# Mutating a minibinder against an HD/PDEase domain

The starting design is a 65-residue minibinder that lays its second and third helices against an HD/PDEase domain-containing protein from unclassified Armatimonadota.

Starting design: MRDFDDDADAELLRRARTPDELAYAFFHIYERHSARDGLAGFFRVIRRYRIEVQKRHLRRILRRR

Target, possibly one domain of the full protein: MDNQRLTKAFRFALDAHEGDVRKGTAIPYFSHLMQVCGLVLEFGGTEDEAIGALLHDAAEDAGGESMLATIRAEFGEHVAQIVRQNSDSITASKGEKAPWRERKEHYLAGIATKSSSALLVSICDKIHNARSLNQDSRTLGESHWERFNASREDSLWYYNSLVHAFESRRDADPNLGPAIDLLRVEVGAMS

Binder helix 2 runs from the target's loop residues V21, A26 and P28 to its helical residues T7, F10 and L14. Helix 3 covers target M34, Q35, G38 and L41, then reaches D136 and L140.

All structures and outcomes here are computational predictions, not measurements. Each design mutates the baseline, the best binder so far.

## Design 1

Is Y24->Q/F42->Y enhancing, neutral or detrimental for affinity?

Enhancing, by prediction, and both mutations enter the baseline. On helix 3, Y42 keeps the ring's contacts with target F10, C37, G38 and L41 and adds hydrogen bonds to the backbone of M34 and G38. On helix 2, Q24 only grazes target L14, giving up tyrosine's contact with E18 and hydrogen bond to D15. The new hydroxyl may outweigh that loss, but neither mutation is tested alone.

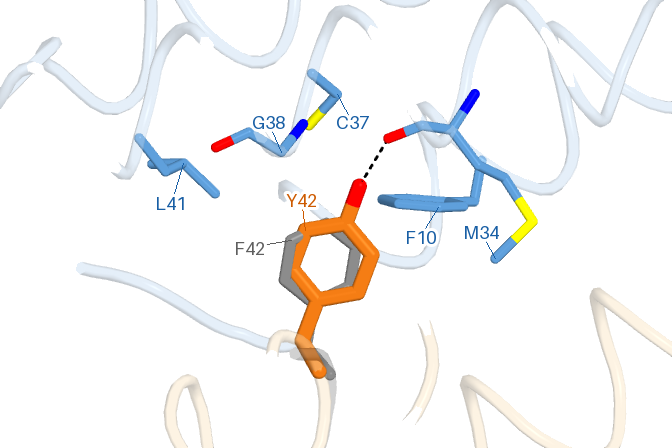
F42->Y, with the old side chain gray, the new one orange, and target F10, M34, C37, G38 and L41 blue. Only one of the repeated predictions is pictured each time, with dashes for its possible hydrogen bonds; the text follows the consensus of the predictions, so the two can differ.

## Design 2

Does S34->N rate as positive, negative or null for affinity?

Strongly negative, the prediction says, so the baseline stands. S34 on helix 2 brushes target N3 and T7, whereas the larger asparagine rests against N3 and hydrogen-bonds to it. Binder Y42 loses target C37. These small shifts do not explain so large a drop.

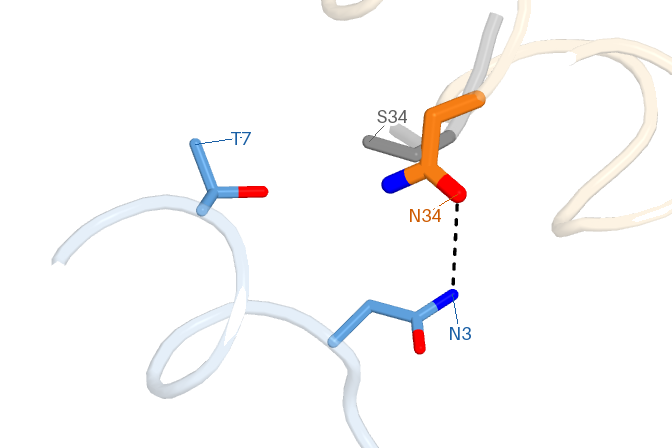
S34->N beside target N3 and T7.

## Design 3

Does P19->W/Q24->Y compromise recognition of the target?

Yes, predicted recognition suffers badly, and the pair is dropped. In the baseline, P19 on helix 2 nestles against target V21, A26 and P28, while Q24 grazes L14. The mutant cannot be placed reliably. Since the starting design accommodates Y24, suspicion falls on tryptophan, which may be too bulky for proline's niche.

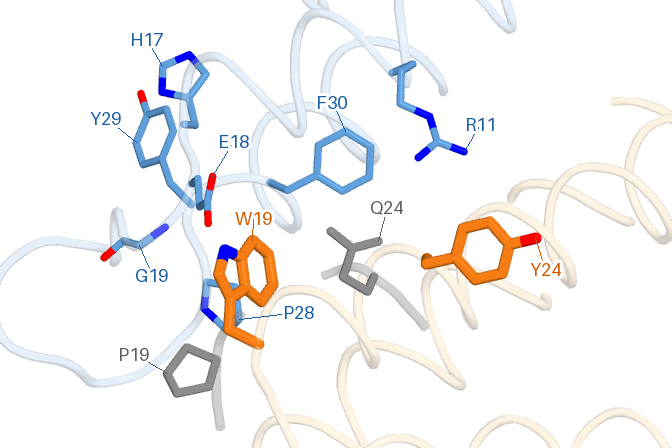
P19->W/Q24->Y with target residues including R11, E18, P28 and F30.

## Design 4

Would one expect A23->S/E31->K to bind less well than the baseline?

Yes, far weaker binding is expected, and neither mutation stays. On helix 2, A23 touches target P28 and F30, and E31 forms a salt bridge with target R11. The mutant has no dependable pose. Serine brings a hydroxyl to a nonpolar contact, and lysine sets a positive charge beside arginine, so either could be responsible.

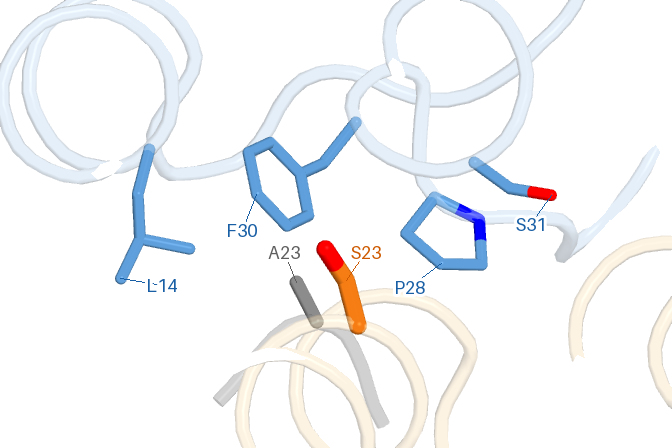
A23->S, overlaid on the baseline pose, near target L14, P28, F30 and S31.

## Design 5

What does P19->Y/F43->K do to the strength of the complex?

It weakens the modelled complex greatly and is discarded. Binder P19 normally meets the target loop, and F43 on helix 3 covers target G38, L41 and E42. Placement now becomes uncertain. Lysine might pair with target E42, but any such benefit apparently fails to offset replacing both proline and an aromatic ring.

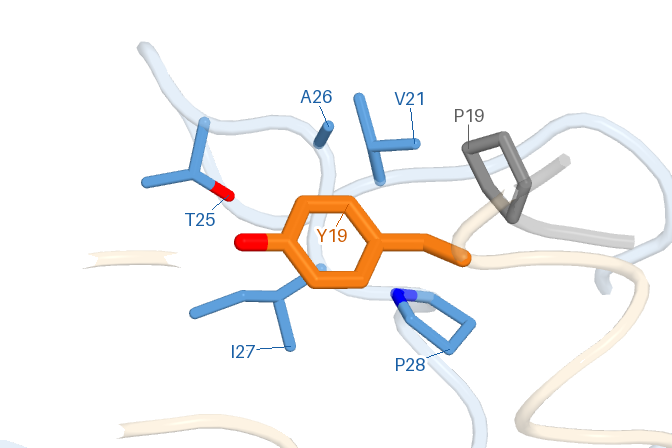
P19->Y, overlaid on the baseline pose, near target V21, A26 and P28.

## Design 6

How is F27->L classified for affinity: enhancing, neutral or detrimental?

It is computed to be highly detrimental, so the baseline is unchanged. F27 on helix 2 spans target T7, F10, R11, L14 and F30, while leucine reaches only R11 and L14. On helix 3, Y42 loses target C37, and I46 loses its backbone hydrogen bond to target Q35. In this background, the smaller side chain seems to loosen both helices.

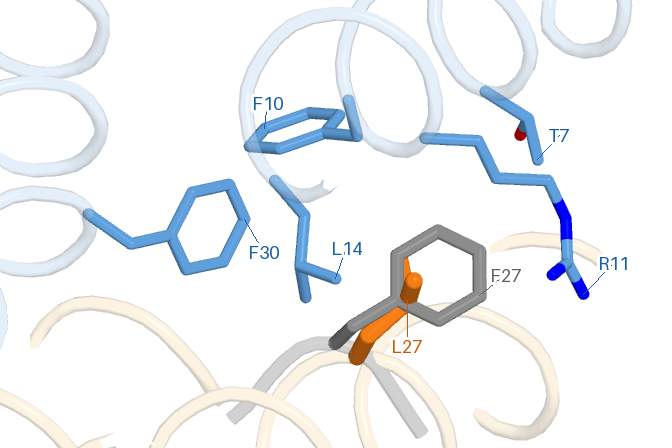
F27->L among target T7, F10, R11, L14 and F30.

## Design 7

Is Y42->L/F43->W positive, negative or null for affinity?

The prediction is heavily negative, and the pair is set aside. Binder W43 retains phenylalanine's contacts with target G38, L41 and E42. L42, however, touches only target F10 and has no hydroxyl for tyrosine's hydrogen bonds. That makes position 42 the likelier cause, though tryptophan is not cleared.

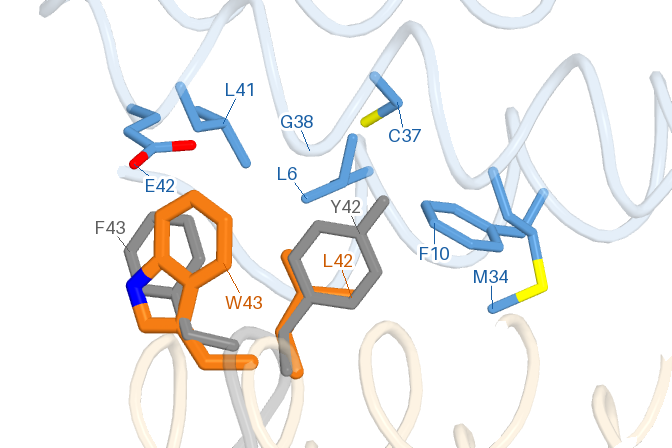
Y42->L/F43->W with target residues including F10, M34, G38, L41 and E42.

## Design 8

Is recognition compromised by F27->L/Y49->S?

No, predicted recognition improves, and both mutations join the baseline. L27 again covers less than phenylalanine, touching target F10 and R11. On helix 3, Y49 has no persistent contact in the baseline, whereas S49 hydrogen-bonds to target Q35.

Only Y49->S separates this design from design 6, so serine earns the credit in the presence of L27. A short polar side chain may let helix 3 settle more comfortably. Whether leucine itself helps is unknown.

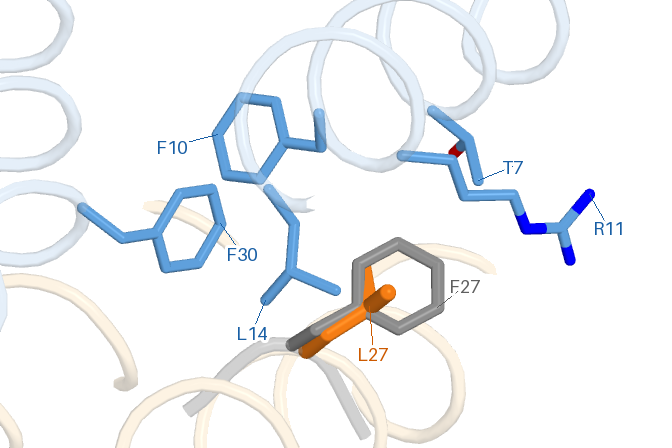
F27->L beside target T7, F10, R11, L14 and F30.

## Design 9

Should D20->R/A23->F be expected to bind less well than the baseline?

Yes, much weaker binding is predicted, and the baseline holds. D20 on helix 2 lies against the like-charged target E18 but hydrogen-bonds to the backbone of G19. Binder A23 sits against target P28 and F30. No convincing pose emerges for the mutant. Arginine could relieve the repulsion, but it may forfeit the hydrogen bond, and phenylalanine may overfill alanine's space.

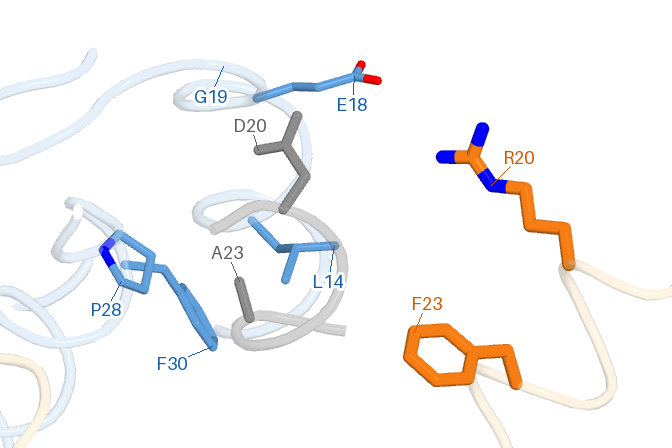
D20->R/A23->F, overlaid on the baseline pose, near target L14, E18, G19, P28 and F30.

## Design 10

How does E31->Q affect the strength of the complex?

It sharply lowers the predicted strength, so E31 stays. The glutamate touches target T7 and pairs with R11; with glutamine, the binder's position is unresolved. Glutamine is similar in size but neutral, which points to the negative charge as the useful feature. Design 4 fits that reading.

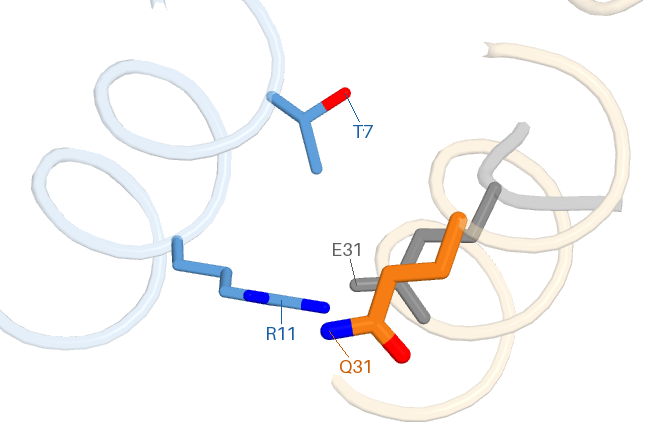
E31->Q, overlaid on the baseline pose, beside target T7 and R11.

## Design 11

Is the effect of P19->M/V53->Y on affinity enhancing, neutral or detrimental?

Severely detrimental, as computed, and neither mutation is kept. Baseline P19 meets target V21, A26 and P28, and V53 on helix 3 touches target I27. The mutant finds no reliable placement. Tryptophan, tyrosine and methionine at position 19 all accompany steep losses, suggesting that compact, rigid proline matters, although each comes with a second mutation.

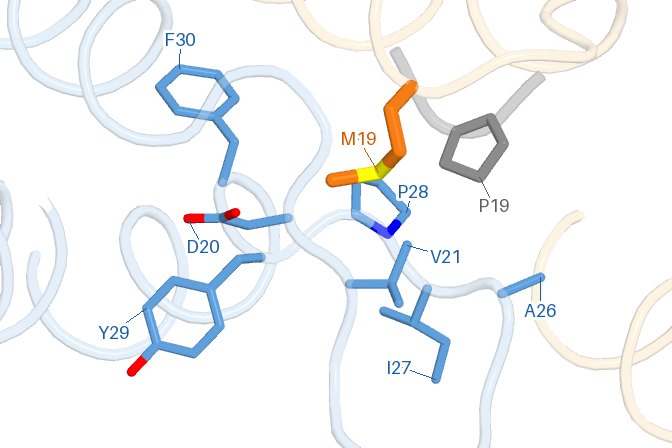
P19->M, overlaid on the baseline pose, with target residues including V21, A26 and P28.

## Design 12

How does Y30->L rate for affinity: positive, negative or null?

Positive, by prediction, and it enters the baseline. Leucine on helix 2 keeps contact with target F10 but surrenders tyrosine's packing and hydrogen bond with T7. Binder S34 now hydrogen-bonds to target T7, Y42 bonds to the backbone of target N3, and A23 gains target L14, while E31 loses its T7 contact. The smaller hydrophobic residue plausibly gives its neighbours room to engage.

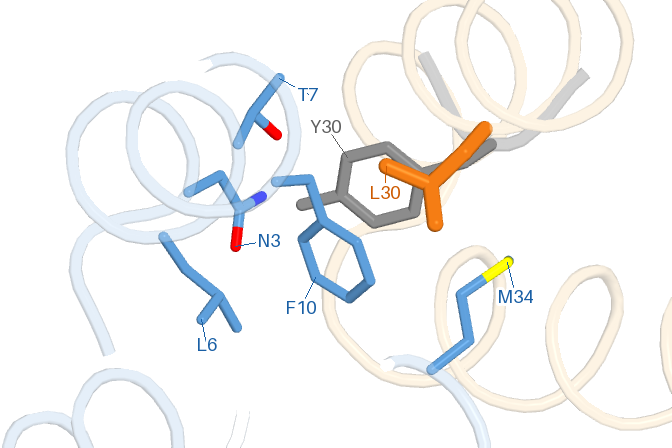
Y30->L among target N3, L6, T7, F10 and M34.

## Design 13

Does D20->E/Y42->E impair recognition?

Yes, modelled recognition is far poorer, and the pair is rejected. Baseline Y42 now lies against target N3, L6 and F10 and hydrogen-bonds to N3 and T7, while binder D20 still bonds to target G19. The mutant's pose is uncertain. Glutamate at 42 probably suits that largely nonpolar patch poorly, and the longer acid at 20 may also contribute.

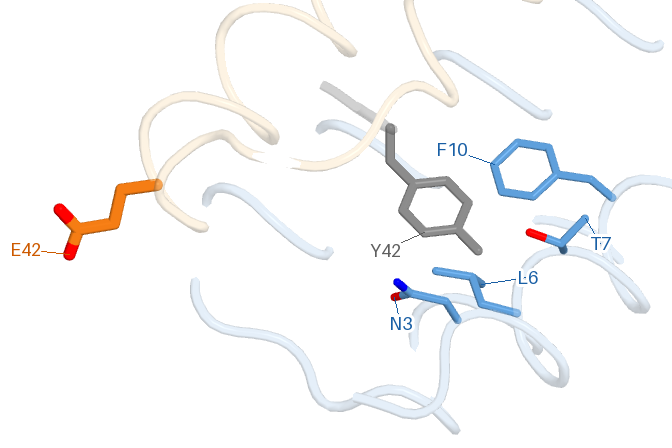
Y42->E, overlaid on the baseline pose, near target N3, L6, T7 and F10.

## Design 14

Would one anticipate weaker binding from R65->V than from the baseline?

No, comparable binding is predicted, and the baseline is retained. The binder's terminal R65 leans on target L140, whereas valine makes no lasting contact. That interaction, outside the binder's helices, appears to contribute little.

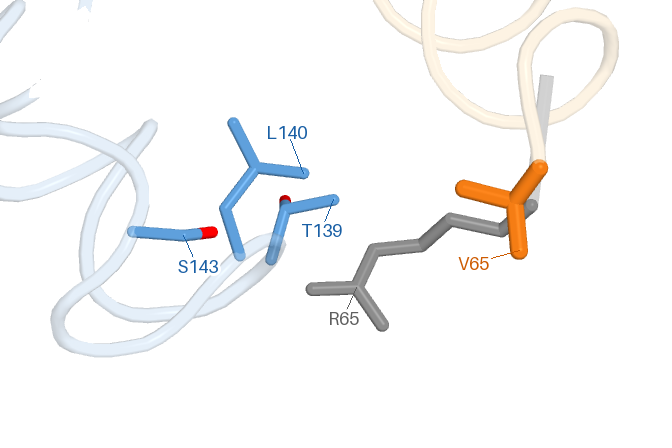
R65->V near target T139, L140 and S143.

## Design 15

What does R65->N do to the strength of the complex?

Nothing notable is predicted, so R65 remains. Asparagine also lets go of target L140, while binder L27 gains target F30. Similar outcomes with polar and nonpolar replacements suggest a tolerant position.

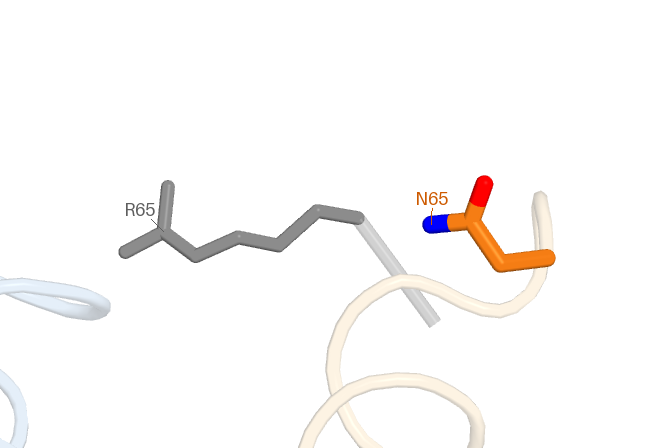
R65->N, with the baseline binder overlaid on the new pose and no target residue near enough to draw.

## What the target wants

The best is design 12, carrying Y24->Q/F27->L/Y30->L/F42->Y/Y49->S. Its interface is modelled with confidence, and it is predicted to bind far better than the start.

Final sequence: MRDFDDDADAELLRRARTPDELAQAFLHILERHSARDGLAGYFRVIRRSRIEVQKRHLRRILRRR

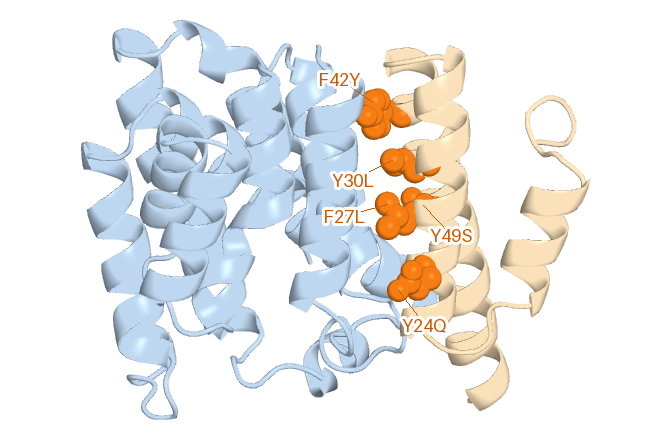
The final complex, with the target pale blue, the binder pale orange, and side chains that differ from the start as orange spheres.

On helix 2, the predictions favor compact P19 and A23 around target P28, leucine at 30 against target F10, a negative charge at 31 facing target R11, and serine over asparagine at 34. Leucine at 27 is favored only alongside serine at 49, which hydrogen-bonds to target Q35.

On helix 3, they favor tyrosine at 42, offering both a ring for target F10 and a hydrogen-bonding hydroxyl. Binder F43, I46, V53 and I61 supply further hydrophobic contacts, and H57 bonds to target D136, though none is tested alone. Position 65 appears permissive.

The predictions argue against removing the charge at 31 and, on the less certain evidence of paired mutations, against bulk at 19 or 23 and losing the ring at 42. A new hydrogen bond is no guarantee of improvement, so each mutation is best judged together with its neighbours.